Engineer: What surface does this minibinder cover on its target, the bacterial ribonuclease VapC?

The target sequence is MILYLDTSSLVKLYVVEPGSDDVQRLVERAELVSTSVVAYAETRAALARRRRERSLAPAGYRRAKAAFEADWPRLLTLEVAEPLARRAGDLAELHRLRGFDALHLASYLTVKEEFAGETVRFSAADRALERTARRAAASRRPRSGGDPA

The 73-residue starting binder is MPLFDSPNWEERARKLLERIIKQIARKIRRNSRNSGSGSGSVASILWEIVDRLPSPFWKELFLEAIERFMRRE

In silico complex, binder last:
Amino acid sequence: MILYLDTSSLVKLYVVEPGSDDVQRLVERAELVSTSVVAYAETRAALARRRRERSLAPAGYRRAKAAFEADWPRLLTLEVAEPLARRAGDLAELHRLRGFDALHLASYLTVKEEFAGETVRFSAADRALERTARRAAASRRPRSGGDPA
Amino acid sequence: MPLFDSPNWEERARKLLERIIKQIARKIRRNSRNSGSGSGSVASILWEIVDRLPSPFWKELFLEAIERFMRRE
């Protein structure tokens, strides 16, 4: 199983919060974990904000940042080139998504298309975004014979 | 402690990559038969995928899997 994490799920691997156990179990079953390159900056900002708001002690912040940095090279990250950004714009319009939610959805669909013979799961903290991803994946029915354009 | 630094995770990733490379090669060969394109494109497409990978870790795993696949050809 290939697992795509948006940033809200990715952060749960480095801080203990509701849903952290569920995401950890998904990662333990995964053969490959993927995300967008934008998740780097988003995760760093999320950890820094938790430190500023004192939901992480200074030592906890340093440990979370170090663990994330060690893991990052082992994630399969998608770049954000203009075709992907344009696809995300279309998804944002169709599904009423925020920009970065749409980028994650576009990235997930790209992974699903690239690895069509494999199970690809989407994980986000926002249940509405997860439902949207499931519907978008279903409406993109595979071509007969699995032949990409 | 980092989550993706376990030997068990790398072995699972290697198994997945072997399956993926076989699937890609099968699709390329089907397209060649249908469109008349040469089969030499399997190797060139796999090498292009490696060039686009984001990190040395993924490049090394894909290269290893490609080499194993090509030896079986």

Analyst: It covers hydrophobic strand residues, the target's Leu32, Val33 and Leu76, bordered by charged Glu31, Arg74 and Glu118 and by accessible backbone. All the complexes here are computer models, so every binding outcome is a prediction rather than a measurement.

Engineer: What does changing the binder's Arg12 to Glu, in helix 1, do?

Analyst: Predicted binding is reduced. Arginine hydrogen-bonds to the backbone of target Glu28 and Ala30 and rests against Glu31. Glutamate only grazes Glu31, and the binder's Glu10 loses its salt bridge to target Arg74. An acid probably suits this spot poorly because it cannot donate those hydrogen bonds.

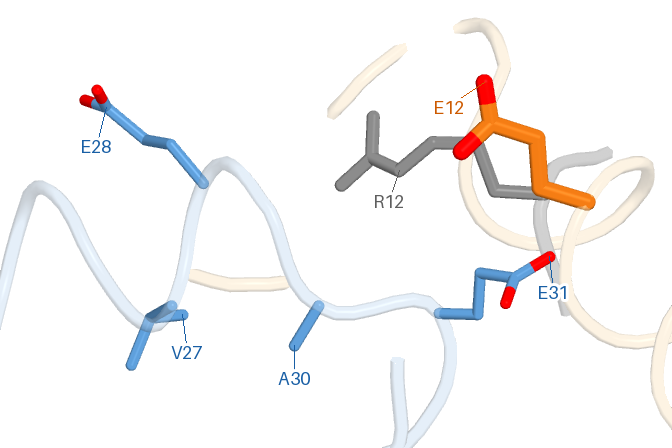
Arg12 to Glu near target Glu28, Ala30 and Glu31, with the old side chain gray, the new one orange and target residues blue. Only one of the repeated predictions is pictured each time, with dashes for its possible hydrogen bonds; only those that persist from model to model count as bonds in the text.

Engineer: And Glu10 to Ile with Arg12 to Tyr, in the same helix?

Analyst: The pair is predicted to be damaging. It removes the side chains that bond to target Arg74, Glu28 and Ala30. The variant cannot be placed reliably, so its new contacts are unknown.

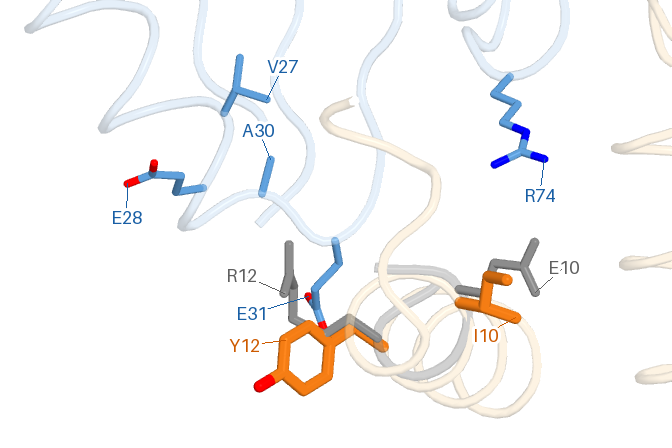
Arg12 to Tyr and Glu10 to Ile, with target Glu28, Ala30, Glu31 and Arg74.

Engineer: What about Arg30 to Ala, farther along helix 1?

Analyst: Predicted binding is essentially unchanged. Neither side chain holds a contact with the target. The binder's Glu10 salt bridge disappears here too, which suggests it is dispensable.

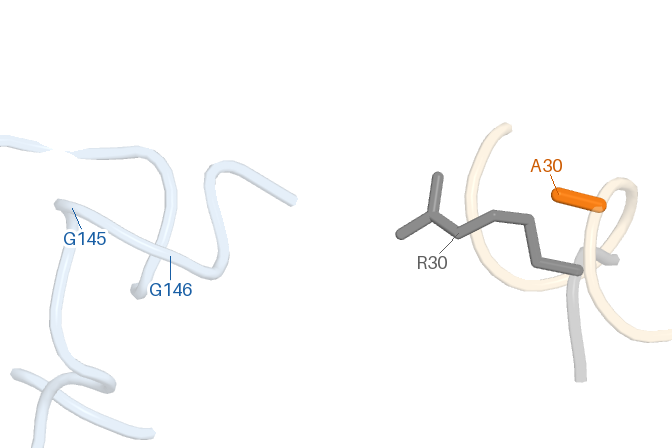
Arg30 to Ala, with target Gly145 and Gly146.

Engineer: Suppose Leu3 to Gln and Phe4 to Met, in the opening loop, accompany Lys27 to Glu in helix 1.

Analyst: They are predicted to be tolerated, with no gain. Both loop positions keep their backbone hydrogen bonds to target Asp71, which may explain the tolerance. Met4 retains most of the phenylalanine's packing, though not against target Val27, and Glu27 finds no lasting partner.

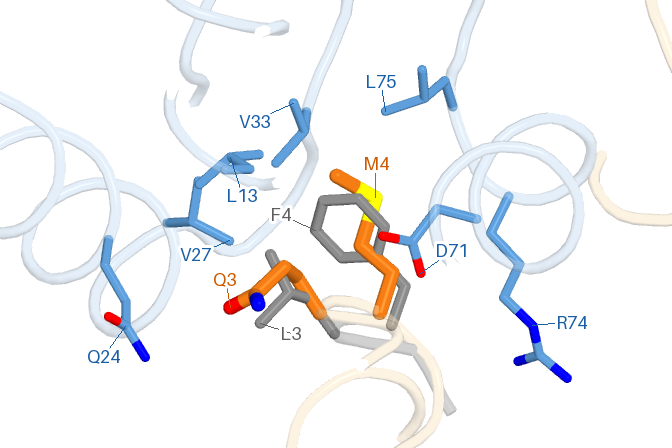
Phe4 to Met and Leu3 to Gln, with target Leu13, Val27, Val33 and Asp71.

Engineer: How do Leu16 to Met, Arg19 to Ile and Gln23 to Leu fare, along one face of helix 1?

Analyst: They bring a large predicted loss. In the incumbent, the best design so far, Leu16 nestles against target Ile2 and Leu32, Arg19 forms salt bridges with Glu31 and Glu118, and Gln23 hydrogen-bonds to Glu118. Depriving those acids of polar partners is a plausible cause, but the variant's placement is uncertain and no edit is isolated.

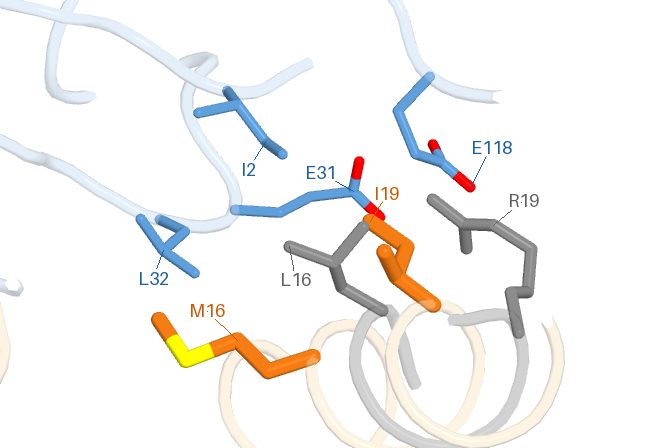
Leu16 to Met and Arg19 to Ile, laid onto the earlier design's pose, with target Ile2, Glu31, Leu32 and Glu118.

Engineer: What of Asp5 to Trp, in the opening loop, with Arg19 to Asn?

Analyst: Predicted binding is reduced. Both edits remove salt bridges, from Asp5 to target Arg74 and from Arg19 to target Glu31 and Glu118. Charge pairing probably matters, though no dependable model shows what replaces it.

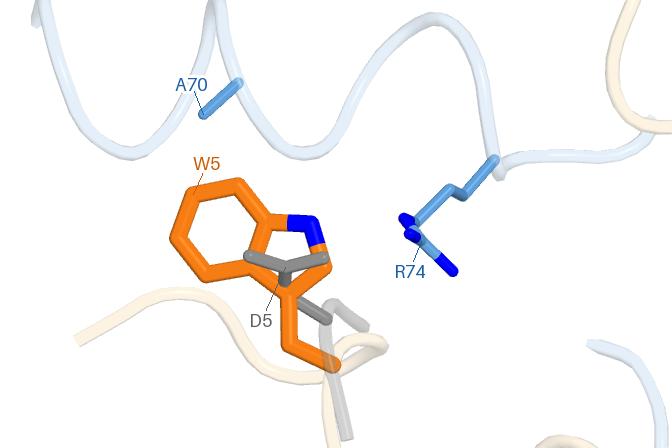
Asp5 to Trp, with target Ala70 and Arg74.

Engineer: And Phe4 to Trp with Ser55 to Gly, in the loop before helix 3?

Analyst: There is no clear predicted gain or loss. Trp4 packs only against target Val27 and Arg74, without the old backbone bonds, and Gly55 drops the serine's hydrogen bond to the backbone of target Pro73. The contacts do not explain why this costs so little.

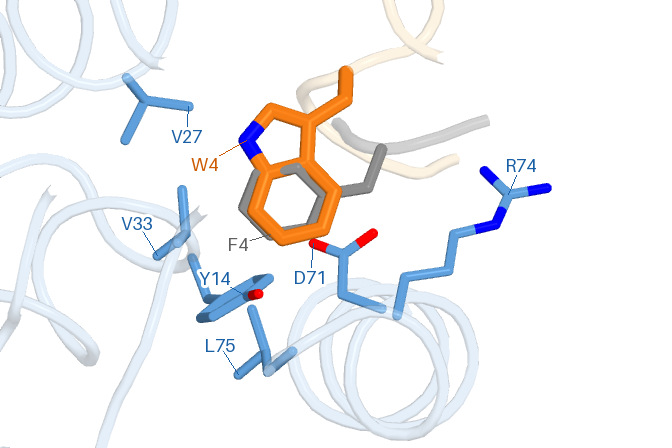
Phe4 to Trp, with target Val27, Val33, Asp71 and Arg74.

Engineer: What happens with Leu3 to Trp alone?

Analyst: Predicted binding is improved, and this becomes the incumbent. Tryptophan keeps the leucine's contacts with target Leu13 and Asp71, reaches Tyr14 and Gln24, and hydrogen-bonds to the Leu13 backbone. The indole seems to suit this patch by offering both a broad surface and a donor.

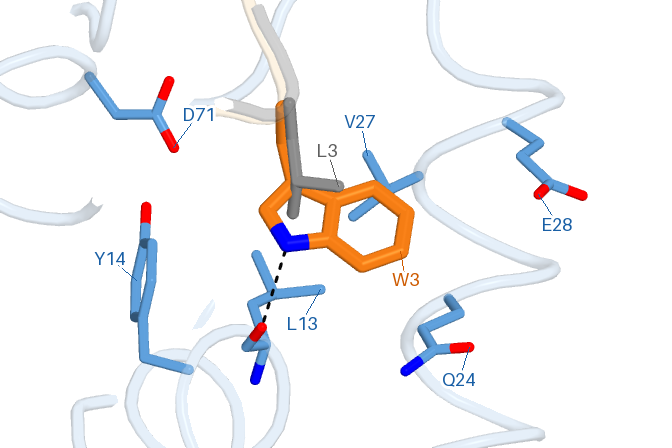
Leu3 to Trp, with target Leu13, Tyr14, Gln24 and Asp71.

Engineer: How about Trp9 to Tyr in helix 1, with Pro54 to Gln before helix 3?

Analyst: The pair is predicted to be advantageous and is carried forward. Trp9 leans on target Arg74, whereas Tyr9 meets Leu32 and hydrogen-bonds to the Val33 backbone. Binder position 54 shifts from target Leu76 to Glu79. The tyrosine's bond may help offset contacts lost by the binder's Phe4 and Trp58, but this trial cannot apportion credit.

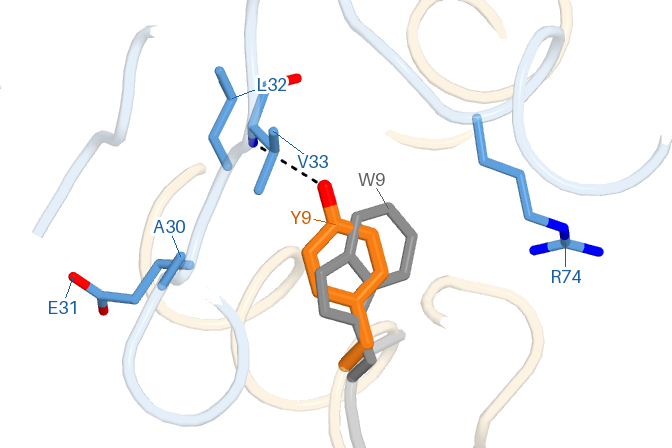
Trp9 to Tyr, with target Leu32, Val33 and Arg74.

Engineer: What comes of Phe4 to Leu, Lys27 to Arg and, in helix 3, Arg71 to Ala?

Analyst: A predicted gain, so all three stay. Leu4 gives up target Leu13 and Val27 but keeps Val33, Asp71, Arg74 and Leu75. The other edited positions make no stable contact. The binder's Tyr9 adds packing against target Val33 and a bond to the Arg74 backbone, perhaps because the smaller leucine lets it settle.

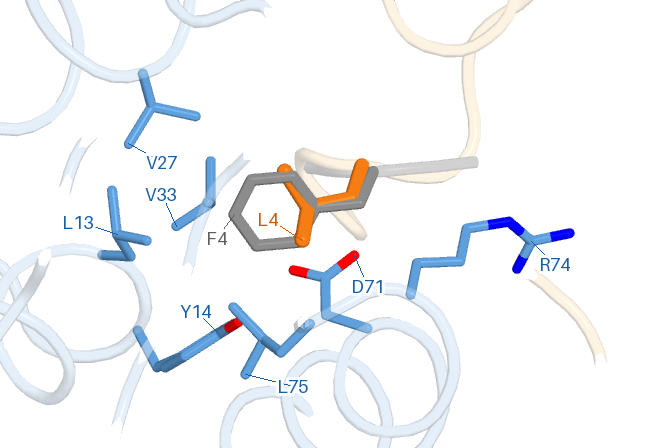
Phe4 to Leu, with target Val27, Val33, Arg74 and Leu75.

Engineer: Does Trp47 to Arg, in helix 2, matter?

Analyst: It is predicted to be tolerated, and the incumbent stands. Neither residue engages the target, which probably explains the indifference.

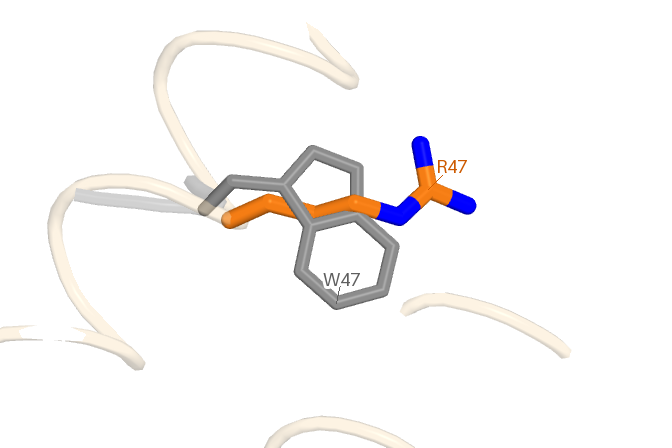
Trp47 to Arg, with no target residue near enough to draw.

Engineer: And Pro2 to Gly in the opening loop, with Arg33 to Ala and Ser44 to Ala in helices 1 and 2?

Analyst: Predicted binding is about unchanged. Proline sits against target Ala67 and Ala70, which glycine merely brushes, so that packing seems minor. Neither helix position has a regular target partner, before or after.

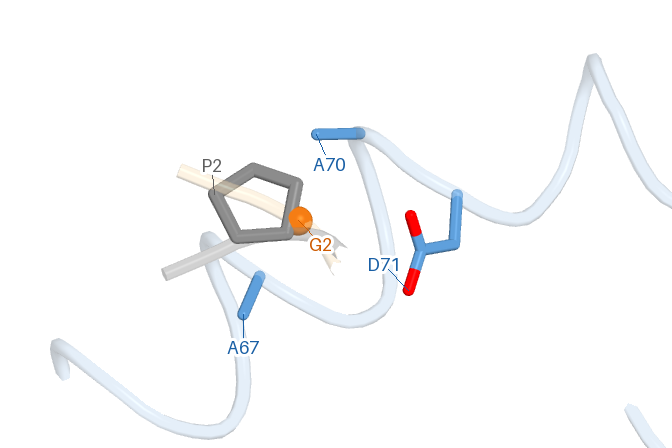
Pro2 to Gly, with target Ala67, Ala70 and Asp71.

Engineer: What if Trp47 to Arg comes with Trp58 to Asn, in helix 3?

Analyst: Predicted binding is sharply reduced. Since the first edit is neutral alone, the second is the likely cause. Asn58 still hydrogen-bonds to the target backbone, but the tryptophan's packing against target Leu32, Arg74 and Leu76 is gone. Polar bonds apparently cannot replace that hydrophobic cover.

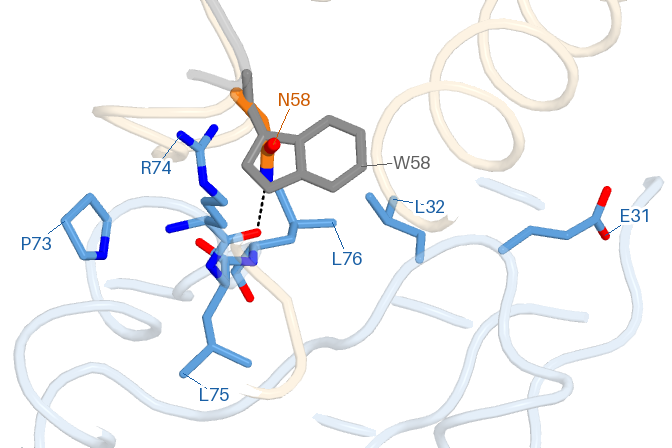
Trp58 to Asn, with target Leu32, Arg74, Leu75 and Leu76.

Engineer: How does Pro2 to Gly do alongside Glu18 to Asp in helix 1?

Analyst: This is predicted to be tolerated, without displacing the incumbent. Glycine again loosens contact with target Ala67 and Ala70, and neither acid at binder position 18 holds onto the target.

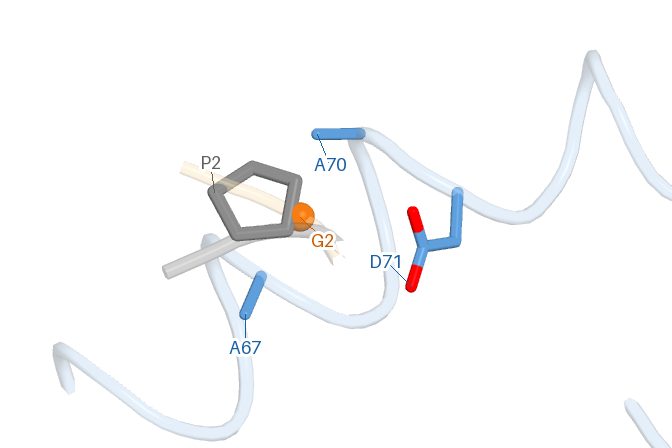
Pro2 to Gly, beside target Ala67, Ala70 and Asp71.

Engineer: What about Leu53 to Met, just before helix 3, and Phe57 to Trp, within it?

Analyst: Predicted binding is much the same, so neither is kept. Either residue at 53 only skims target Leu76, and either ring at 57 lies against target Arg74. The larger ring finds no new partner.

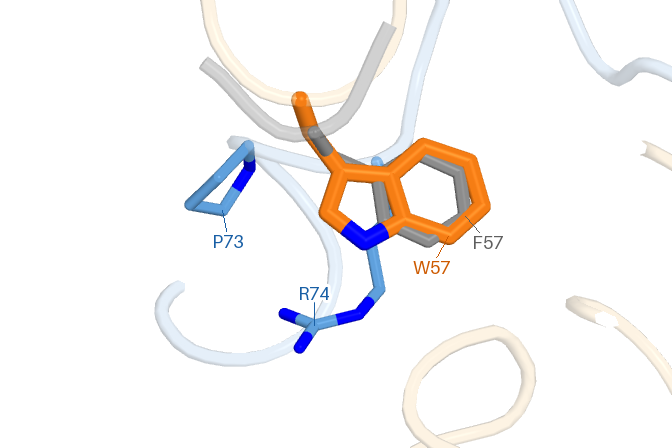
Phe57 to Trp, with target Pro73 and Arg74.

Engineer: And Ile20 to Ala in helix 1, with Leu63 to Ala in helix 3?

Analyst: Predicted binding is improved, and both join the incumbent. Ala20 keeps target Phe115 but releases Glu118, while position 63 stays out of the interface. The binder's Ala13 gains a backbone-to-backbone bond with target Glu31, Leu16 reaches Phe115, and Arg27 bonds to the Glu114 backbone, although binder Gln23 and Gln54 lose contacts. Less bulk may let helix 1 sit closer, through either edit.

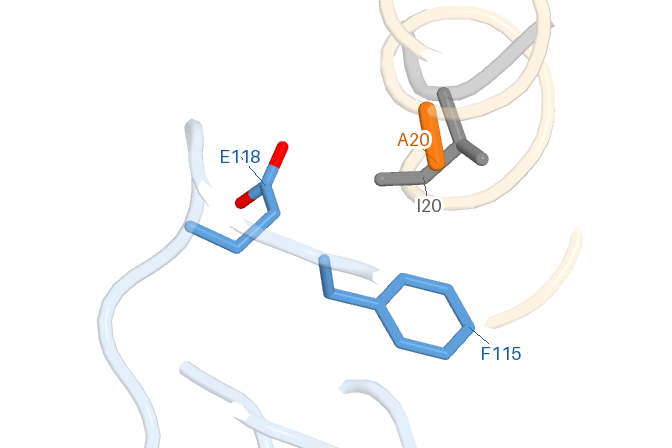
Ile20 to Ala, with target Phe115 and Glu118.

Engineer: What follows from Pro2 to Asp with Tyr9 to Trp?

Analyst: A large predicted loss. Trp9 returns to target Arg74, abandoning the tyrosine's backbone bonds and its packing against Leu32 and Val33. Asp2 leaves target Ala67 and Ala70, and the binder's Trp3 lets go of target Leu13 and Tyr14. Either edit could be unsettling the loop.

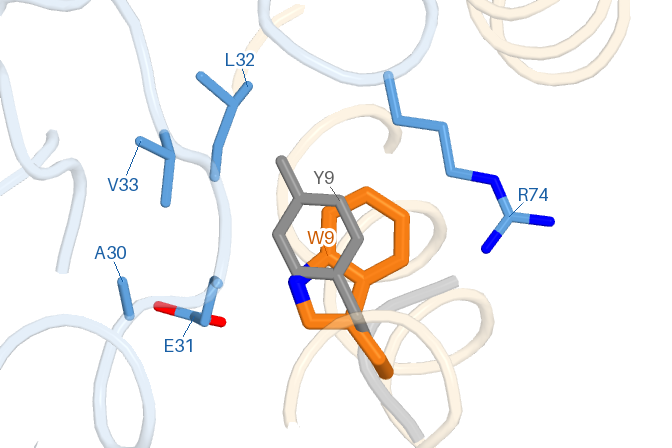
Tyr9 to Trp, with target Leu32, Val33 and Arg74.

Engineer: And Pro2 to Gly with Leu17 to Phe, in helix 1?

Analyst: That is predicted to be severely damaging. Leu17 hardly reaches target Phe115, whereas phenylalanine presses against it and Leu32, and the binder's Trp58 loses its bond to the target's Arg74 backbone. Gly2 loosens its contacts as in the earlier neutral trials, so suspicion falls on Phe17, which may crowd the interface.

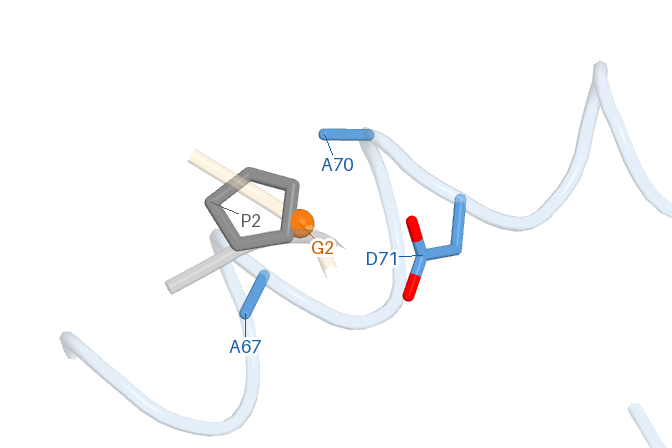
Pro2 to Gly, near target Ala67, Ala70 and Asp71.

Engineer: Which design is best overall?

Analyst: The one carrying Leu3 to Trp, Phe4 to Leu, Trp9 to Tyr, Ile20 to Ala, Lys27 to Arg, Pro54 to Gln, Leu63 to Ala and Arg71 to Ala. Its predicted binding is greatly improved over the start, and its interface is modeled with confidence.

Its sequence is MPWLDSPNYEERARKLLERAIKQIARRIRRNSRNSGSGSGSVASILWEIVDRLQSPFWKELFAEAIERFMARE

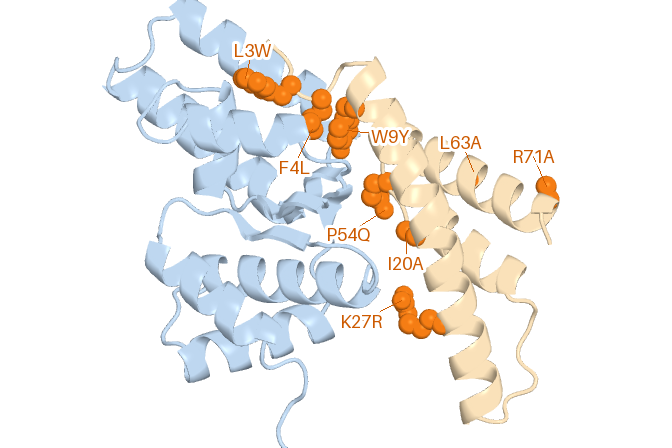
The whole final complex, target pale blue and binder pale orange, with side chains that differ from the start as orange spheres.

Engineer: So what does this target want from a binder?

Analyst: The predictions favor aromatics that both pack and hydrogen-bond to the target backbone: Trp3 by target Leu13 and Tyr14, Tyr9 by Leu32 and Val33, and Trp58 across Leu32 and Arg74 through Leu76. Around them, they favor the binder's Arg12 as a backbone partner, Arg19 facing target Glu31 and Glu118, and Asp5 facing target Arg74. Leucines at binder positions 4 and 16, alanine at 20 and an aromatic at 57 complete the surface, though several of these preferences rest on combined edits, and position 4 accepts varied hydrophobic residues.

They argue against an acid at 12, a small polar residue at 58, and stripping the polar side chains from 19 and 23. Bulk at 17 and a return to tryptophan at 9 also look risky, though neither edit appears alone.